# Designing a minibinder against a Bacteroidales Arm DNA-binding domain protein

The target is an Arm DNA-binding domain-containing protein from Bacteroidales, possibly a single domain of it. The site spans two helical stretches, the loop between them and a basic patch nearer the N-terminus.

Target sequence: MATLKLTIFKAKVLKNGRHKIRVAVCHKRETSYIVTNFIIDSESQFKNGQVVKRPDASIMNTKLRNLLNEYQEALDSIKNPSLYDCSQLKNLIVHRCQSNTCPSFKEVSTTYVHIHQC

Starting design, an 85-residue helical minibinder: DLRKMFKLFSMALNKFKVELLSLRLKVKNKDYKKFVIRNIREGQYFLDRLEDIIDDEGDEKEGLKLLDKIIKSMDRYYKETEKFQ

Here is the predicted structure of the unmutated complex.
Amino acid sequence: MATLKLTIFKAKVLKNGRHKIRVAVCHKRETSYIVTNFIIDSESQFKNGQVVKRPDASIMNTKLRNLLNEYQEALDSIKNPSLYDCSQLKNLIVHRCQSNTCPSFKEVSTTYVHIHQC
Amino acid sequence: DLRKMFKLFSMALNKFKVELLSLRLKVKNKDYKKFVIRNIREGQYFLDRLEDIIDDEGDEKEGLKLLDKIIKSMDRYYKETEKFQ
């Protein structure tokens, strides 16, 4: 059974000791990661799956819990997860959370070229 | 801005990976499969480096160069894919 949890990747350290919070997707005894946009000032601000030791910890934890719930709903919508390896399952979870109007690579590339080369 | 373009390209690459699950797993040409996998890895590598620049508030010019590399990598993919059609 695949599981989701909040974590930090201790080996990936941003400038000034900062860390991005990640969602770990555990499936078939492997782990894959979804990077979030939530950044903490040091690894000491993350304990037992929660943000601690900062003034906005409660607000940040609420937002992180909501994000985790969205990914959990996406995971639950996948009919037969056992057909996929861990990385594939993570990609499906992320895809299910994207808008139905997600542009193709060609569409994004064309838009970028028109904006920046003209 | 750089963050918006990063998000769009990341979403597009993820969509591409998912589409490959349902369609190209039936492709018998092993050289084409290797080519597709290499191009996905290359695109992801450049996006990971771009993310590092964005997260560390690095030089925007270096970020734009990485976006150009992502576009060139995918342009190569589309040109080479025509050879298998």

Binder helix 1 lies along the target from Y84 to Y112, helix 2 presents acidic side chains to target K12, R18 and K20, and helix 3 rests against target F105 and Y112. All structures and outcomes here are computed, not measured. Each step makes replacements in the reference, the best design so far.

## Step 1: D55H/E57Q/Y78Q

In silico, this variant's affinity falls far below the reference's. Binder D55 forms a salt bridge with target K20, E57 grazes target K15, and Y78 lies against target K106. The variant has no reliable pose. Removing two acids beside a basic patch is a plausible cause.

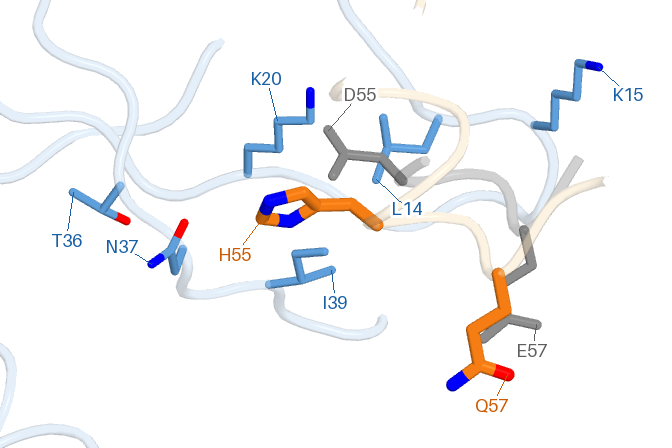
D55H and E57Q near target L14, K15 and K20, with old side chains gray, new ones orange and target residues blue. These views use one predicted model apiece and draw its polar contacts as dashes; a bond that most other predictions lack is treated as absent in the text.

## Step 2: L21I/D56N/L64M

The interface with L21I/D56N/L64M is predicted to be better than the reference's. Binder I21 keeps the leucine's contacts with target Y84, Q88 and L92. N56 gives up a salt bridge to target R18 but still hydrogen-bonds to the target's K15 backbone and now touches its L14. The longer M64 settles against target Y112 and H116, and binder E57 pairs with target K15. Added packing may help, though no replacement is isolated. All three carry forward as the new reference.

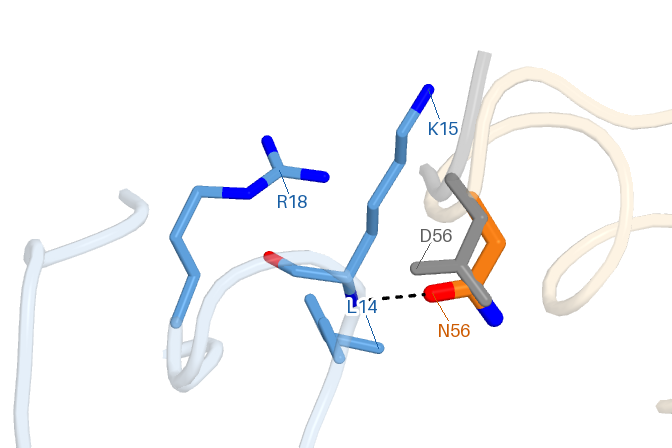
D56N with target L14, K15 and R18.

## Step 3: E51R/I70V/I71Y

With these replacements, the binder is expected to underperform the reference by a wide margin. Binder R51 touches target V35 but cannot keep the glutamate's salt bridge to target K20. The shorter V70 loses target F105, while Y71 reaches it. The charge reversal may outweigh that new aromatic contact.

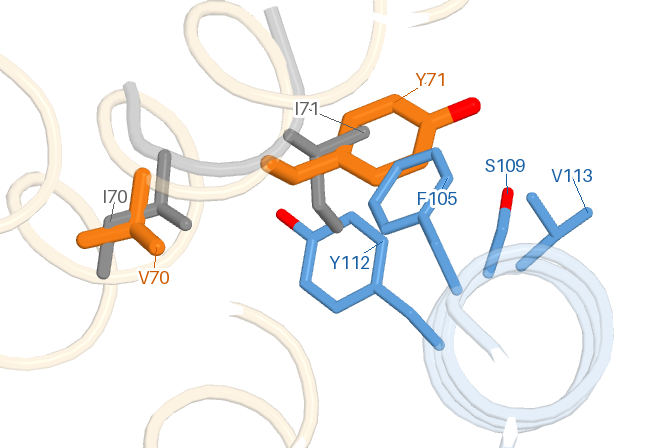
I71Y and I70V with target F105, S109 and Y112.

## Step 4: L8D/F9M/D68S

Of the reference and this variant, neither is clearly the better predicted binder. Binder position 8 trades target V108 for P103. M9 keeps target F105 and V108 but loses S109 and Y112, and S68 drops the hydrogen bond to target Y112. These contacts appear dispensable, or new ones near target P103 and Y84 compensate. The reference stays.

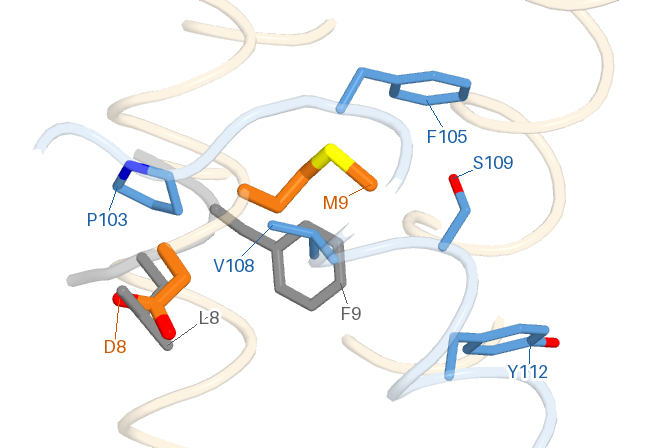
F9M and L8D with target P103, F105 and V108.

## Step 5: N14S/K15E/E51A

The modelled consequence of N14S/K15E/E51A is greatly weakened binding. In the reference, binder N14 and K15 hydrogen-bond to the backbone of target N91 and C102, respectively, and E51 pairs with target K20. Changing all three leaves no dependable pose, so their shares of the loss are unknown.

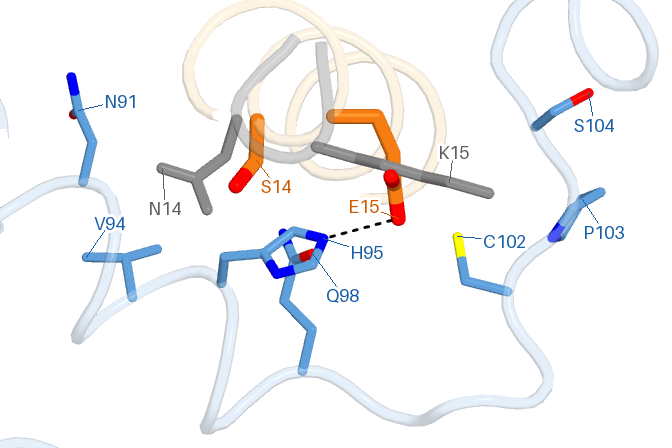
K15E and N14S with target N91, H95 and C102.

## Step 6: F9W/N14T/N56L

F9W/N14T/N56L probably lowers predicted affinity. Binder W9, although larger, loses target Y112. T14 touches target V94 and H95 but drops the hydrogen bond to the target's N91 backbone, and L56 drops the one to its K15 backbone. Losing these amide anchors may explain the decline.

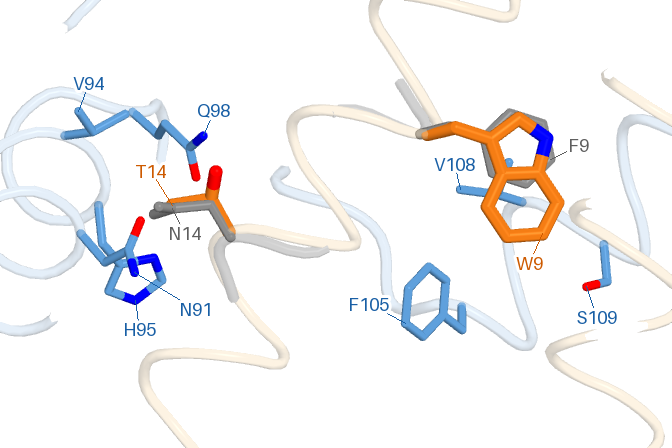
N14T and F9W with target N91, V94, F105 and V108.

## Step 7: N14H/K15N/D68W

Computed affinity declines sharply relative to the reference. Binder H14 hydrogen-bonds to the backbone of target N91 and H95, but the shorter N15 loses both target H95 and the bond to C102. W68 exchanges a hydrogen bond to target Y112 for packing on Y112 and V113. The new contacts apparently fail to compensate.

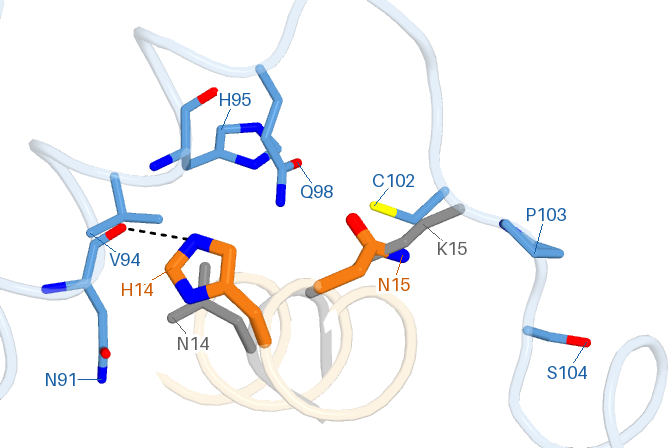
N14H and K15N with target N91, H95 and C102.

## Step 8: E51D/E57R/L67I

The predicted interface is worse than the reference's. Binder D51 keeps its charge but loses the salt bridge to target K20, suggesting that reach matters too. R57 gives up the pairing with target K15 and sits near the like-charged target R22. I67 still contacts target Y112, so the charged positions are the likelier cause.

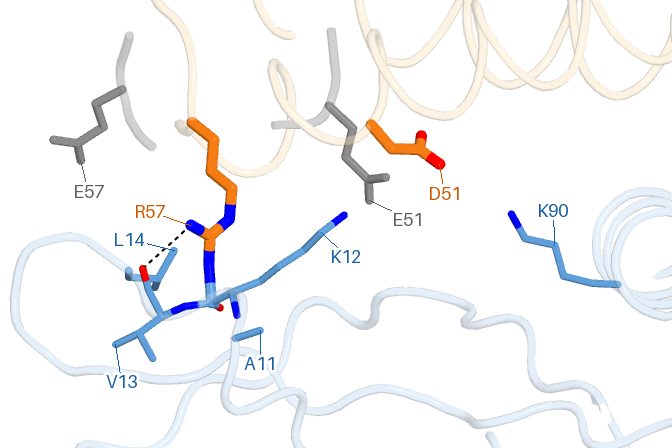
E57R and E51D with target K12, L14 and K90, the old binder laid onto the new pose.

## Step 9: A12I/I21K/D55M

A binder carrying A12I/I21K/D55M is expected to trail the reference badly. Binder position 12 gains bulk beside target F105, position 21 takes a charge where isoleucine meets target Y84 and L92, and position 55 loses the acid that pairs with target K20. No trustworthy pose emerges, and any of these could be responsible.

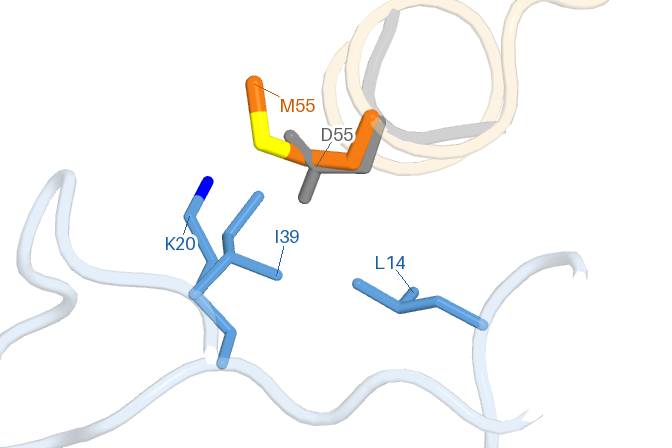
D55M with target L14, K20 and I39, the variant laid onto the earlier design's pose.

## Step 10: M11N/A12L/D52V

Between this variant and the reference, the reference is the better predicted binder. Binder N11 hydrogen-bonds to target Q98 but loses the methionine's contact with C102. L12 stays on target F105, while V52 abandons the salt bridge to target K12. Less packing and a missing charge pair may both contribute.

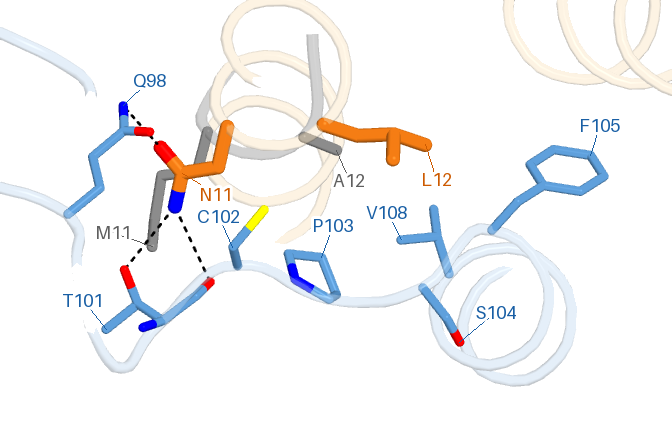
M11N and A12L with target Q98, C102 and F105.

## Step 11: F9M/A12V/F46Y

The computed result is roughly preserved binding. Binder M9 covers less than phenylalanine, keeping target F105 and V108. V12 touches target F105 as alanine does, and position 46 has no steady contact either way. Binder M5 gains target T111 and I115 while M64 loses target Y112 and H116, possibly an even trade. The reference is retained.

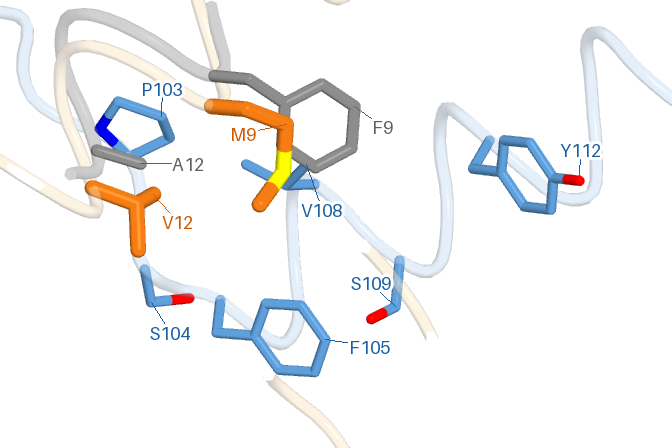
A12V and F9M with target F105, V108 and Y112.

## Step 12: M5I/V18N/M64H

M5I/V18N/M64H probably impairs binding in the model. Binder I5 adds target H116, N18 adds hydrogen bonds to the backbone of target N91 and L92, and H64 takes over from D68 in bonding to target Y112. These contacts do not explain the decline, though burying a polar amide in place of valine could be costly.

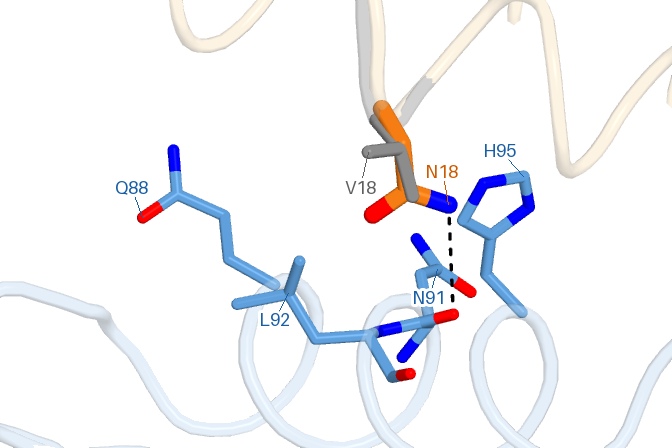
V18N with target N91, L92 and H95.

## Step 13: F9K/D55T/M74P

In silico, affinity drops far below the reference's. Binder F9 and M74 both lie against target F105, and D55 pairs with target K20. The variant cannot be placed with confidence. A lysine on a nonpolar surface, a lost acid and a proline within helix 3 are all plausible liabilities.

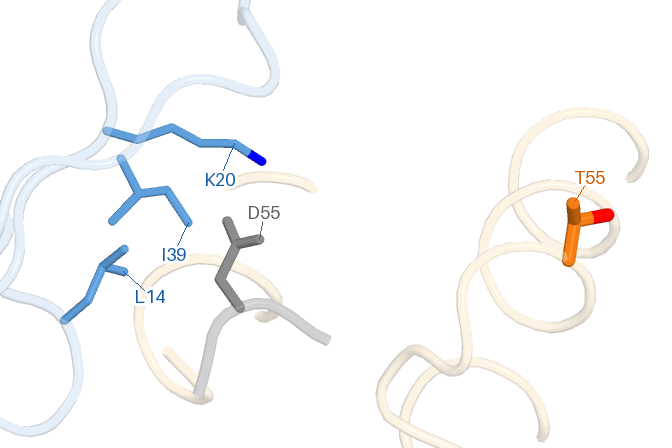
D55T with target L14, K20 and I39, the variant laid onto the earlier design's pose.

## Step 14: K7E/F9M/I71M

The modelled interface is about equal to the reference's, which stays in place. Binder position 7 goes from no steady contact to brushing target N37. M9 retains only target V108, while M71 adds target F105 to S109 and Y112. One flexible methionine may cover ground that the other leaves.

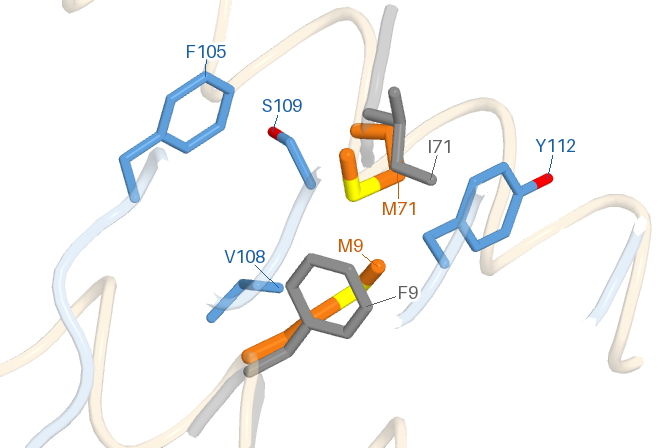
I71M and F9M with target F105, V108, S109 and Y112.

## Step 15: K7M/F9L/V18L

With K7M/F9L/V18L included, predicted binding falls well short of the reference's. Binder M7 stays off the target, and L9 keeps only target V108. L18 touches target N91, L92 and H95 as valine does, but binder A12 loses target F105 and I21 loses target L92. The larger residue at 18 may be displacing helix 1.

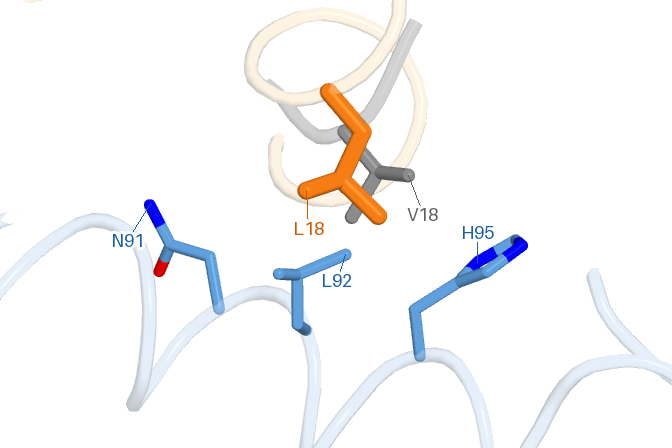
V18L with target N91, L92 and H95.

## Step 16: N14Y/E51A/M74V

Of the two designs, the reference is by far the better predicted binder. Binder Y14 keeps the backbone bond to target N91 and adds another bond to that residue, and V74 still touches target F105. A51 loses the salt bridge to target K20. That loss may matter, as may binder M11 and V18 slipping off target Q98 and L92, respectively.

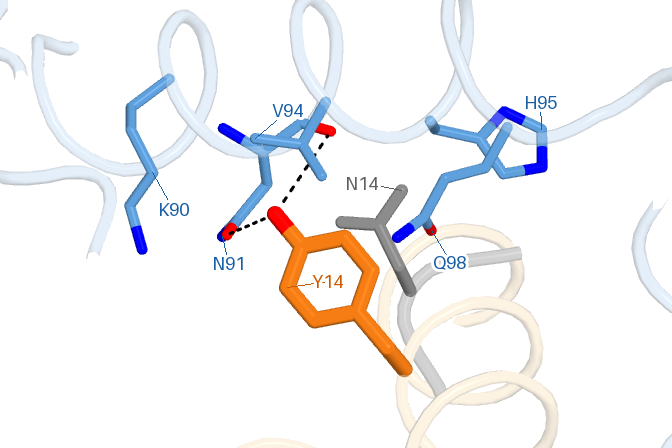
N14Y with target N91, V94 and H95.

## Step 17: K15R/L67F/Y78F

The expected consequence is essentially unchanged binding. Binder R15 keeps the lysine's contacts with target H95 and C102 and adds S104, consistent with a long, basic side chain suiting this spot. F67 stays on target Y112 and F78 sits closer against target F105 and K106, but M64 loses its contacts. The reference stands.

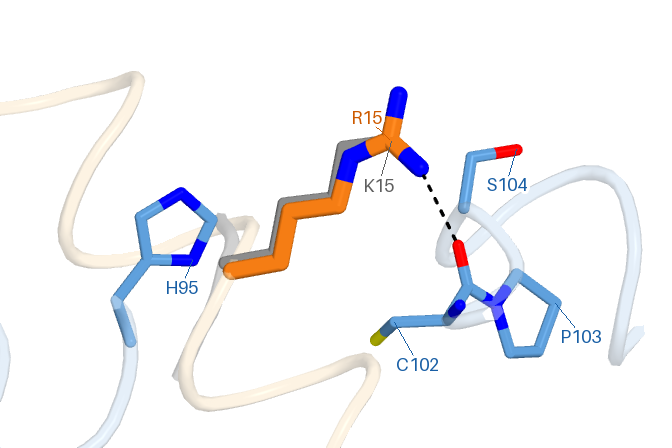
K15R with target H95, C102 and S104.

## Step 18: F9M/A12V/Y78E

F9M/A12V/Y78E probably improves predicted binding. Binder M9 keeps only target V108, while V12 extends from target F105 to P103 and V108, perhaps using room the phenylalanine vacates. E78 goes from the tyrosine's glancing contact to packing on target F105, and binder M5 gains target T111 and I115. Step 11 pairs the same F9M/A12V with F46Y and is neutral, so Y78E may contribute, but it is not isolated. All three carry forward.

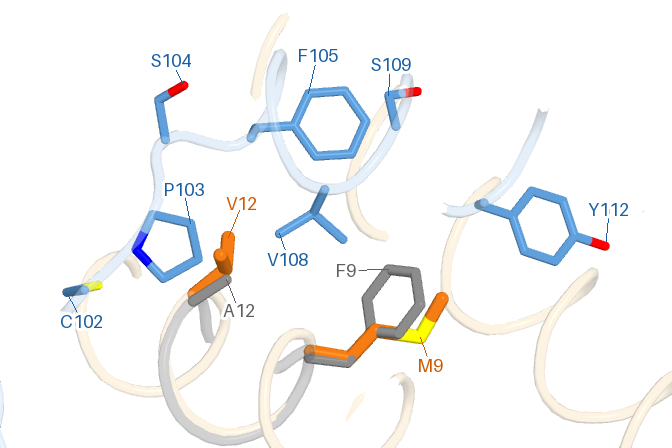
A12V and F9M with target P103, F105 and V108.

## The resulting design

The best design combines L21I/D56N/L64M with F9M/A12V/Y78E. It has a confidently modelled interface and is predicted to bind far better than the start.

Final sequence: DLRKMFKLMSMVLNKFKVELISLRLKVKNKDYKKFVIRNIREGQYFLDRLEDIIDNEGDEKEGMKLLDKIIKSMDRYEKETEKFQ

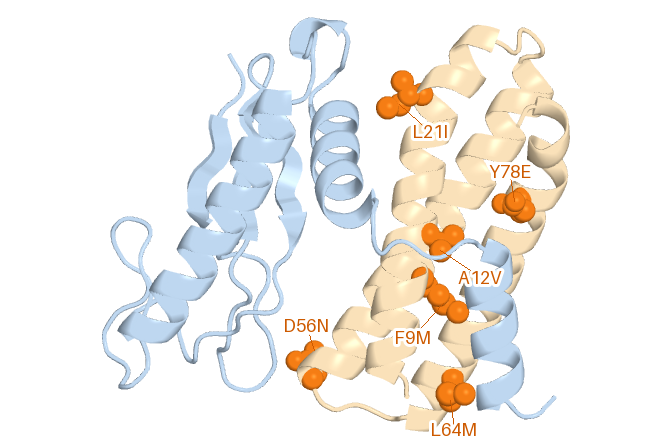
The final complex, with the target pale blue, the binder pale orange and side chains that differ from the start as orange spheres.

## What the target wants from a binder

Because replacements come in groups, these preferences are inferences. At the target's basic patch, the predictions favor binder E51 and D55 against K20, and D52 against K12. Every variant replacing one of them fares worse, even with aspartate at 51. Binder position 56 can be a neutral asparagine that bonds to the target's K15 backbone.

Along target Y84 to C102, the predictions favor asparagine at binder 14, lysine or arginine at 15, a compact valine at 18, and nonpolar side chains at 11 and 21.

Around target P103, F105, V108 and Y112, they favor nonpolar packing: methionine at binder 5 and 64, phenylalanine or methionine at 9, alanine or valine at 12, and hydrophobic residues at 67, 71 and 74. Glutamate is accommodated at 78.

The predictions argue against positive charge at binder 51 or 57, lysine at 9 or 21, anything larger than valine at 12 or 18, and proline in helix 3. Extra hydrogen bonds alone are a poor guide, since several variants gain them and still lose predicted affinity.